Designing a minibinder against a GIN domain from Alistipes putredinis

The target is the putative auto-transporter adhesin head GIN domain-containing protein of Alistipes putredinis, and the sequence used here may be just one domain of it. The site lies at the start of that sequence: a short tail, then two β-strands joined by a glycine-rich loop.

Target sequence: MQNLVKASFIISGGSHAKISATCDTASIECSGGSELTLTGASANANIICSGGSRCYAYDFATETATVDISGGSDLEITVTGSLTGDNSGGSHIRYKGTPSYMNINNTGGSTTAAAE

The starting binder is a minibinder of 93 residues: DSSYPRLPRIKFENGNPIDIEVTYPGGSKLKIRIYPESKDSVAFLAEYKGKSLLLKFDKNGKIIEEKQKADLNDEDIKSIKKQIEEQYKKQNQ

Predicted structure:
Amino acid sequence: MQNLVKASFIISGGSHAKISATCDTASIECSGGSELTLTGASANANIICSGGSRCYAYDFATETATVDISGGSDLEITVTGSLTGDNSGGSHIRYKGTPSYMNINNTGGSTTAAAE
Amino acid sequence: DSSYPRLPRIKFENGNPIDIEVTYPGGSKLKIRIYPESKDSVAFLAEYKGKSLLLKFDKNGKIIEEKQKADLNDEDIKSIKKQIEEQYKKQNQ
């Protein structure tokens, strides 16, 4: 299996995508009502969701996730180590895994919760 | 680069263009832009190591346009084309 060093995905404007990738670092941007279903794994993930976008990544396992979720967006993610970032504008983060460190700044009616 | 660039698996429905960039060991990069242009066709523009490939498929998964900027029989471009073909044909079956 070929290891990718970094993979970057930009989904916008109502686009719907399903992507499978295994890499060291994943960079994801979803905006404008777009939807992304992401599967695979990474050591590090940087995820930006805005403008009512949705990122479904329960089947994407990452050790360290840095997130910036805003504008009524939804993020589903699986994190095994560290989950940090900002969650604002009535946005929702649901996470699986048992991260050993978590620091999400929830503002504007946003919520971060473990998935059932 | 230990062999030919491996693409992420990509499945999409419609919408604005999707941009994908992948970095491999050694620092080389593959950039793909997918244009879900219409219900009648989809286009892929791939760039790798200064080379490029444009593939356009009809709604049935048949290639209706192909353009390349590469040496004839370039092995990287052939691999990228094969991977896009295989993924897109499976998506439409």

Every structure and every effect on binding here is a computational call from a model's prediction, and none is measured. Each variant is built on the running best and compared with it. At first that is the starting design, which the model cannot place on the target with any confidence.

The first variant changes binder residues Lys11→Glu and Glu13→Asp in the first strand and Glu21→Pro in the second, and it is predicted to bind worse. Neither it nor its parent has a reliable placement, so contacts cannot explain the difference. Proline generally suits strands poorly, but its effect cannot be separated from the other changes.

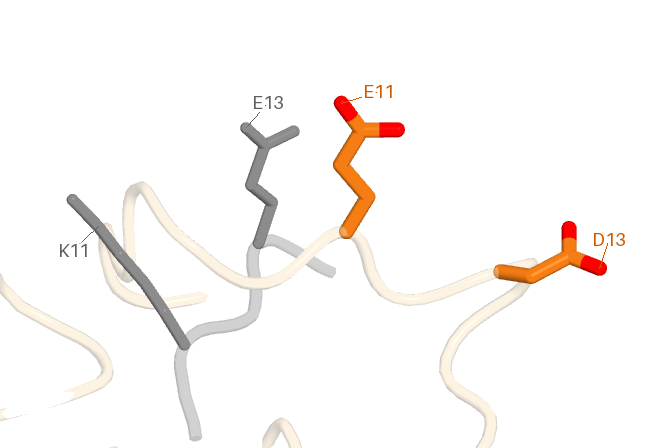
Lys11→Glu and Glu13→Asp, with the old binder laid onto the new pose and no target residue near enough to draw; close-ups show old side chains in gray, new ones in orange and target residues in blue. Only one of the repeated predictions is pictured each time, with dashes for its possible hydrogen bonds; the description keeps to bonds found in a majority of the models.

Asn14→Ile, in the loop between those binder strands, is predicted to bind better and becomes the running best. The binder now settles into a pose whose contacts can be read, with its first two strands hydrogen-bonding to the target's backbone. Yet Ile14 itself makes no lasting contact with the target. The benefit may be indirect, perhaps through the shape of the loop.

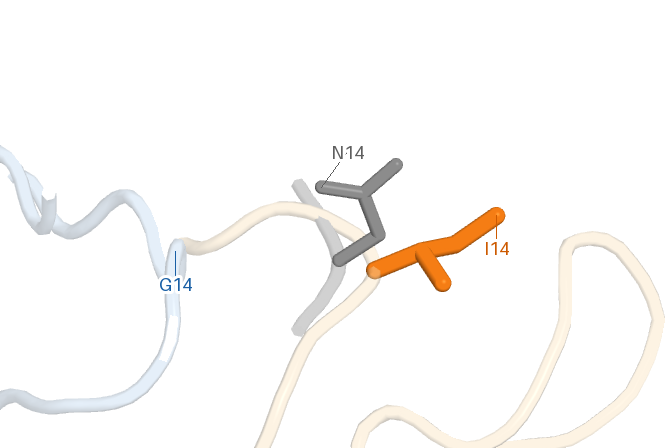
Asn14→Ile in the binder, beside target Gly14.

With Arg6→Lys, in the loop leading into the binder's first strand, predicted binding is worse. Arg6 only grazes target Leu4, and lysine keeps the positive charge, but the variant's placement becomes uncertain. So faint a contact does little to explain the loss.

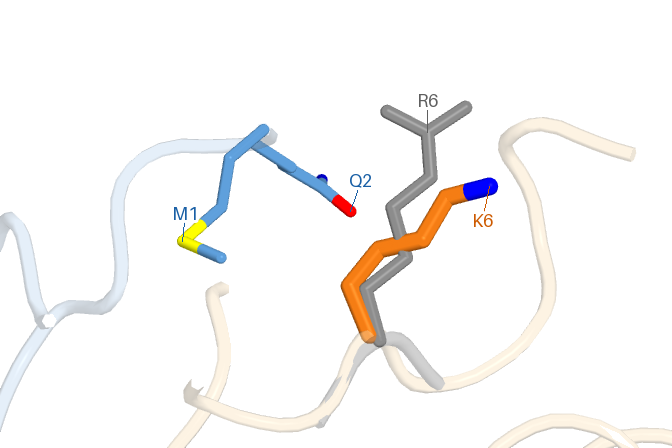
Arg6→Lys in the binder, with target Met1 and Gln2.

Further along the same loop, Arg9→Gln is also predicted to bind worse. The backbone of Arg9 hydrogen-bonds to the backbone of target Ser20, and with glutamine the model no longer finds a dependable pose. Glutamine could make the same bond, so that contact does not account for the result.

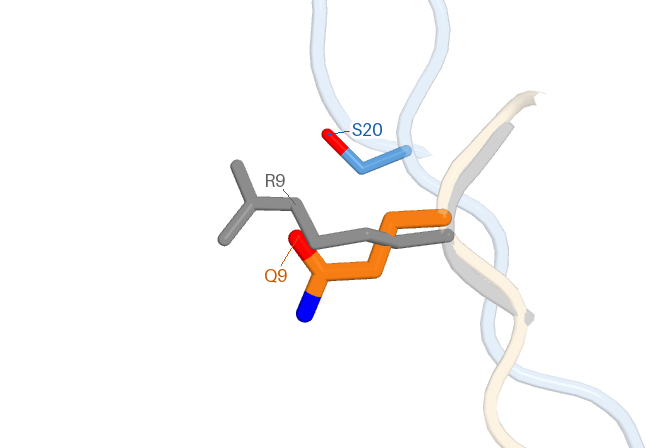
Arg9→Gln in the binder, next to target Ser20.

Tyr24→Leu, at the end of the binder's second strand, is predicted to bind far worse. Tyr24 rests against target Leu4, while the leucine variant has no clear position on the target. Leucine is hydrophobic too, which suggests that this spot needs the reach or broad face of an aromatic ring.

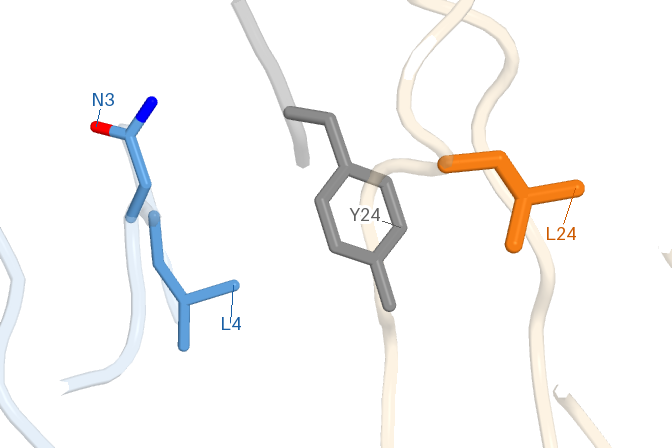
Tyr24→Leu near target Asn3 and Leu4, with the variant laid onto the earlier design's pose.

Nearby on that strand, Val22→Asn gives a design predicted to bind worse. Val22 nestles against target Leu4 and Ala7, and with asparagine the pose is no longer trustworthy. A polar amide is probably a poor partner for those nonpolar side chains, and asparagine also favors strands less than valine does.

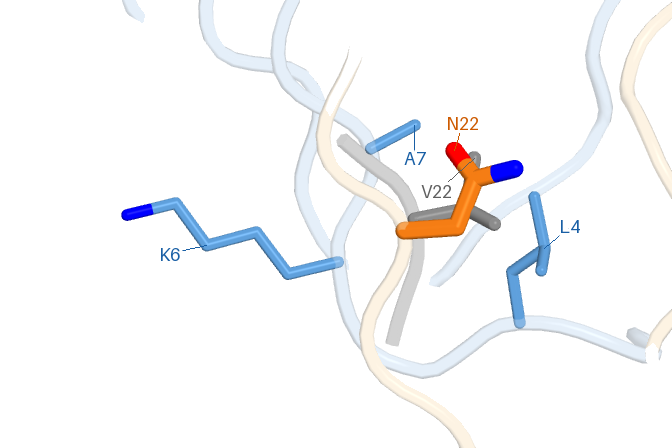
Val22→Asn in the binder, with target Leu4, Lys6 and Ala7.

For its neighbor, Glu21→Tyr, the prediction is again worse binding. Glu21 pairs with target Ser8 through a hydrogen bond between their backbones, and the tyrosine variant cannot be placed reliably. The ring may be awkward here or the charge may be missed, but the contacts do not say which.

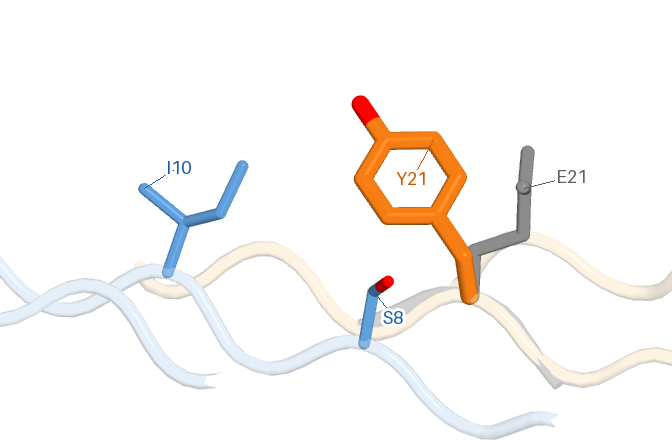
Glu21→Tyr in the binder, alongside target Ser8 and Ile10.

The next variant combines Lys11→Ile in the first strand, Ile14→Asn in the loop and Asn16→Gln at the start of the second strand. It is predicted to bind worse. In the running best, Lys11 pairs backbones with target Lys18, while Asn16 lies against target Gly13 and has a backbone hydrogen bond to Ser15. The variant has no settled pose. Undoing the helpful change at position 14 could be enough to cause this, though the other changes may contribute.

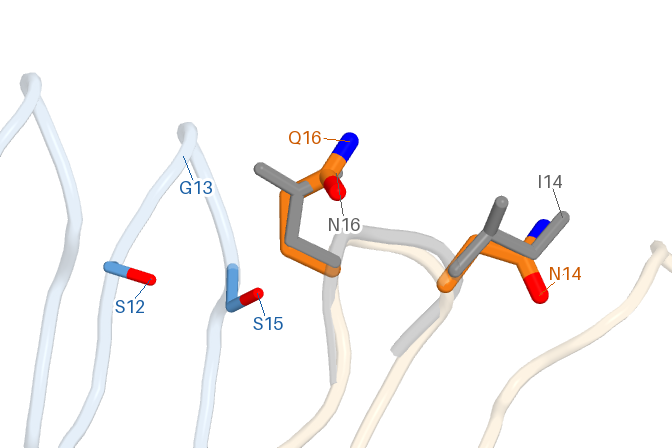
Asn16→Gln and Ile14→Asn in the binder, with target Ser12, Gly13 and Ser15.

Phe12→Pro, in the middle of the binder's first strand, is predicted to bind far worse. Phe12 only brushes target His16 and Ala17, but it sits between Lys11 and Glu13, both of which pair with the target's backbone. Proline removes the ring, lacks a backbone NH and tends to kink strands. Any of these could explain why the model loses confidence in the pose.

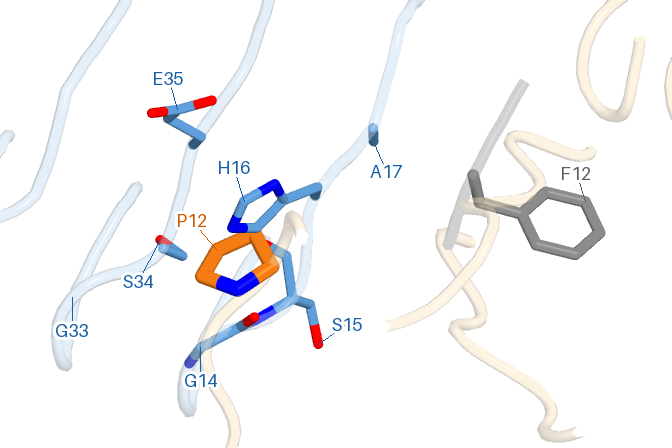
Phe12→Pro near target Ser15, His16 and Ala17, with the variant laid onto the earlier design's pose.

Making Arg6→Ile and Pro8→Leu in the leading loop, together with Phe12→Gln, yields a variant predicted to bind worse. The old residues all make light contacts with the target: Arg6 with Leu4, Pro8 with Ser20 and Ala21, and Phe12 with His16 and Ala17. The new design's placement is uncertain. It gives up both a rigid proline and an aromatic ring, and the blame cannot be pinned on any one change.

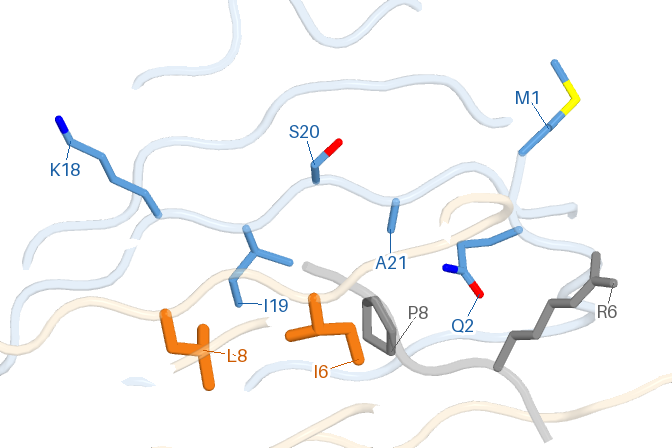
Pro8→Leu and Arg6→Ile near target Met1, Gln2, Ser20 and Ala21, with the variant laid onto the earlier design's pose.

Arg9→Lys, Glu13→Lys and Pro25→Val together are predicted to bind about the same, and are not carried forward. Lys9 keeps the backbone bond to target Ser20. Lys13 still pairs with target His16 and leans on it, but loses the further hydrogen bond that glutamate made. Just past the second strand, Val25 skims target Asn3 and Val5 where proline sat firmly on Val5, and binder Thr23 gains contact with target Lys6. The backbone pairing survives, and the small gains and losses may cancel.

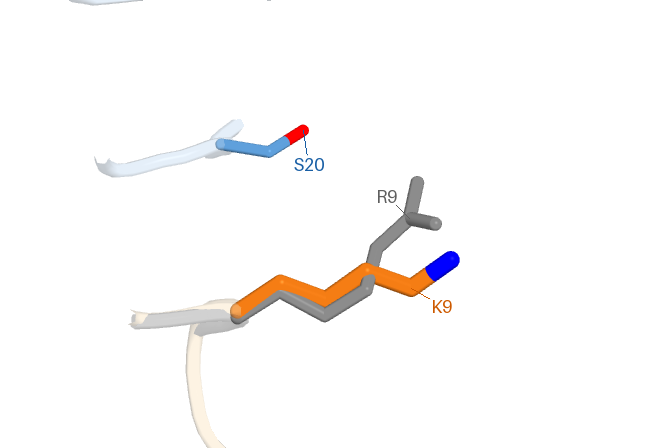
Arg9→Lys in the binder, next to target Ser20.

Another trio, Arg6→Pro, Arg9→Gln and Lys11→Tyr, is predicted to bind far better, and all three changes enter the running best. Pro6 has no consistent target contact in this pose, while Gln9 and Tyr11 keep the backbone bonds to target Ser20 and Lys18. The gains appear elsewhere. Binder Phe12 now sits firmly on target Ala17, Gly15 makes a backbone hydrogen bond to target Ser15, and Asn16 meets target Ser12. Meanwhile binder Glu13 stops leaning on target His16, and Pro25 leaves target Val5.

Proline may stiffen the leading loop, and tyrosine suits a strand while removing a positive charge opposite target Lys18. These are inferences, since neither change is tested alone. Arg9→Gln by itself was predicted to hurt, so either its effect depends on its company or the other changes outweigh it.

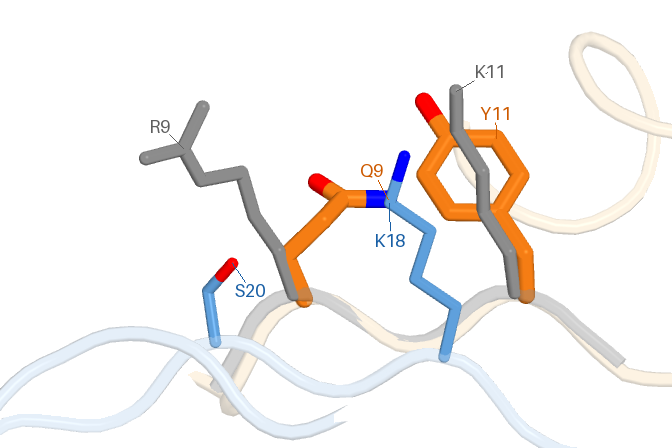
Lys11→Tyr and Arg9→Gln in the binder, with target Lys18 and Ser20.

On this new running best, Pro8→Thr in the leading loop is predicted to bind far worse. Pro8 makes only glancing contact with target Phe9 and Ser20, yet with threonine the model cannot settle on a pose. Proline's value probably lies in holding the backbone in shape just before it pairs with the target.

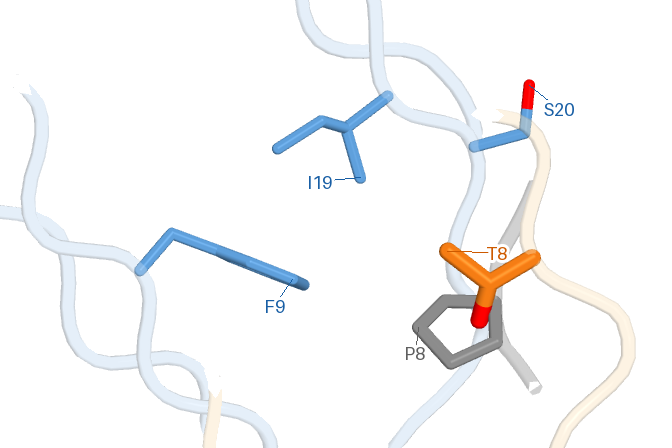
Pro8→Thr near target Phe9, Ile19 and Ser20, with the variant laid onto the earlier design's pose.

Tyr11→Trp, Ile18→Gln and Tyr24→Ser, spread across both binder strands, give a variant predicted to bind far worse. Beforehand, Tyr11 pairs with target Lys18, Ile18 presses against target Ile11 and Ser15, and Tyr24 covers target Leu4. Afterwards no placement is reliable. Swapping large nonpolar surfaces for polar side chains is a plausible cause and fits the earlier result at position 24, but the individual effects are unknown.

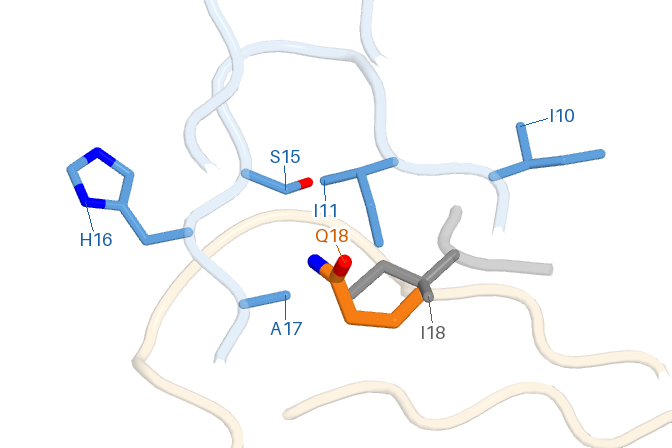
Ile18→Gln in the binder, with target Ile10, Ile11, Ser15, His16 and Ala17.

Back in the first strand, Phe12→Leu is predicted to bind far worse. Here there is still a pose to inspect. Phenylalanine sat on target Ala17, whereas leucine only just reaches target Ser15 and His16. Binder Gly15 loses its bond to target Ser15, and Asn16 loses both its contact with target Ser12 and its pairing with Gly13. New contacts from binder Pro5 to target Asn3 and Leu4, and from Pro8 to target Phe9, do not compensate. The ring seems to seat the binder's turn against the target's loop, and since leucine is comfortable in strands, the earlier proline result may reflect more than a kink.

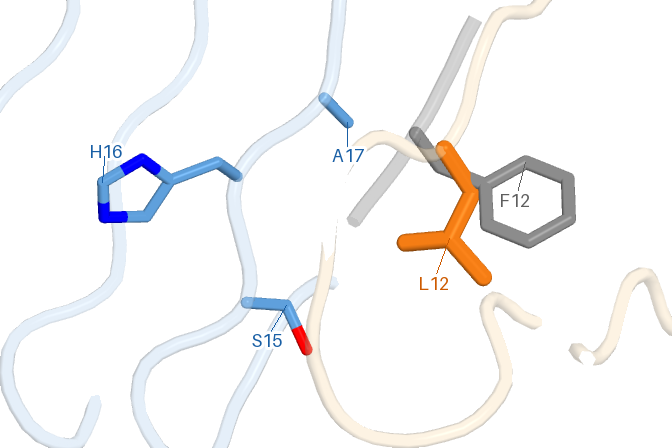
Phe12→Leu in the binder, with target Ser15, His16 and Ala17.

Ile10→Val in the first strand, with Pro17→Ala and Ile20→Leu in the second, is predicted to bind worse. Val10 still meets target Ile19, and Leu20 still meets target Phe9. Pro17 had only light contact with target Ile10 and Ser12, and Ala17 gains backbone hydrogen bonding to Ser12, though binder Asn16 loses its contact with that serine. A poorer hydrophobic fit or a looser backbone could be responsible, but the contacts do not decide it. Added hydrogen bonds alone do not guarantee a better prediction.

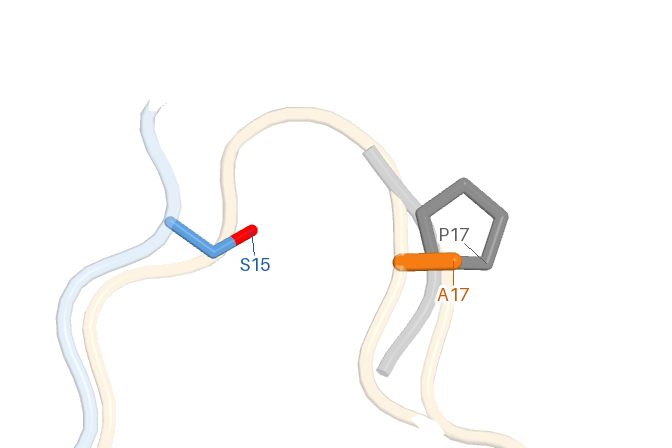
Pro17→Ala in the binder, near target Ser15.

Phe57→Leu, in the binder's fifth strand, is predicted to bind about the same and is not kept. Neither residue makes persistent contact with the target, so this position seems to lie outside the interface.

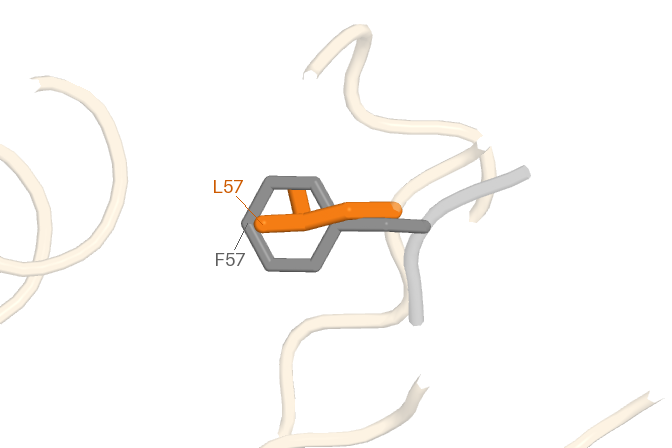
Phe57→Leu in the binder, with no target residue near enough to draw.

Asn16→Gly, where the binder's turn enters its second strand, is predicted to bind better and becomes the running best. The asparagine's close contacts with target Ser12 and Gly13 disappear, but the backbone bonds to Gly13 and Ser15 remain. Gly16 now also pairs with the backbone of target Ser12, and binder Pro17 gains hydrogen bonding to that residue. With no side chain and more freedom to bend, glycine probably lets the two backbones fit together more closely.

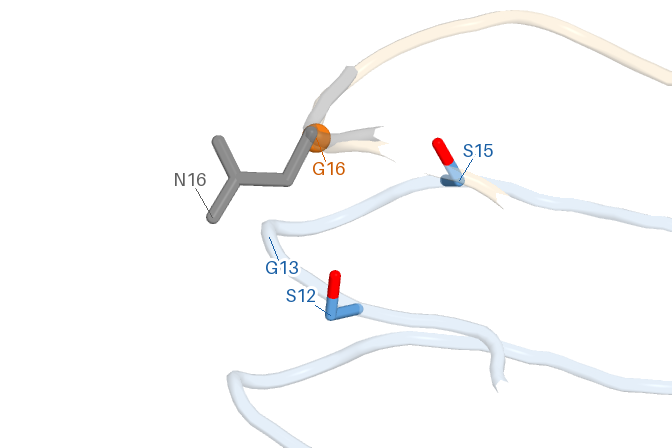
Asn16→Gly in the binder, with target Ser12, Gly13 and Ser15.

Gln9→Tyr, in the leading loop, is predicted to bind about the same, so glutamine stays. Both residues make the same backbone bond to target Ser20, and the ring adds no firm contact. In this design the position appears to contribute mainly through its backbone.

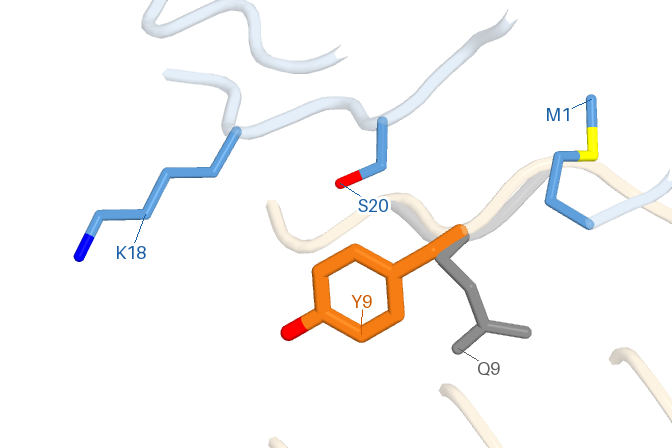
Gln9→Tyr in the binder, with target Met1, Lys18 and Ser20.

The best design overall is the one reached with Asn16→Gly. It carries Arg6→Pro, Arg9→Gln, Lys11→Tyr, Asn14→Ile and Asn16→Gly, and is predicted to bind far better than the start, with a confidently modelled interface.

Its sequence is: DSSYPPLPQIYFEIGGPIDIEVTYPGGSKLKIRIYPESKDSVAFLAEYKGKSLLLKFDKNGKIIEEKQKADLNDEDIKSIKKQIEEQYKKQNQ

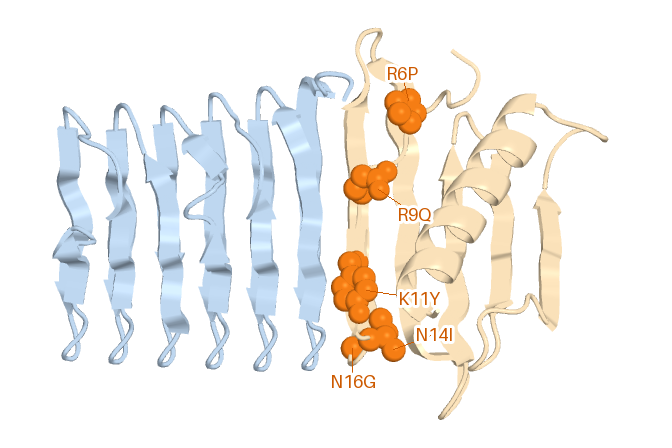
The whole final complex, with the target in pale blue, the binder in pale orange and the side chains that differ from the start as orange spheres.

For this target, the predictions favor a binder hairpin that pairs its backbone with both target strands. On one side, binder Gln9, Tyr11 and Glu13 pair with target Ser20, Lys18 and His16. On the other, binder Asp19, Glu21 and Thr23 pair with target Ile10, Ser8, and Val5 and Lys6. Around the turn, binder Gly15, Gly16 and Pro17 hydrogen-bond to target Ser12, Gly13 and Ser15. Some of the pairing positions, notably 9 and 13, can keep their bonds with different side chains, though substitutions there are not always harmless.

Between the pairing residues, the predictions favor hydrophobic side chains of the right shape. The clearest cases are aromatic rings at binder position 12, over target Ala17, and position 24, over target Leu4, along with valine at 22 against target Leu4 and Ala7. Binder Ile10, Ile18 and Ile20 meet target Ile19, Ile11 and Phe9 respectively, although they were only changed in combinations. Residues that probably shape the backbone matter too: proline at 8, isoleucine at 14 and glycine at 16. Pro6 and Tyr11 belong to the change with the largest predicted gain, and in the final pose Pro6 and Pro25 both rest on target Gln2.

The predictions argue against shrinking the aromatic rings at 12 and 24, even to leucine, and against polar residues at the hydrophobic contacts. They also disfavor putting proline into the first strand at 12, removing it from 8, or restoring the asparagine side chain at 16, where the binder's backbone meets the target's loop.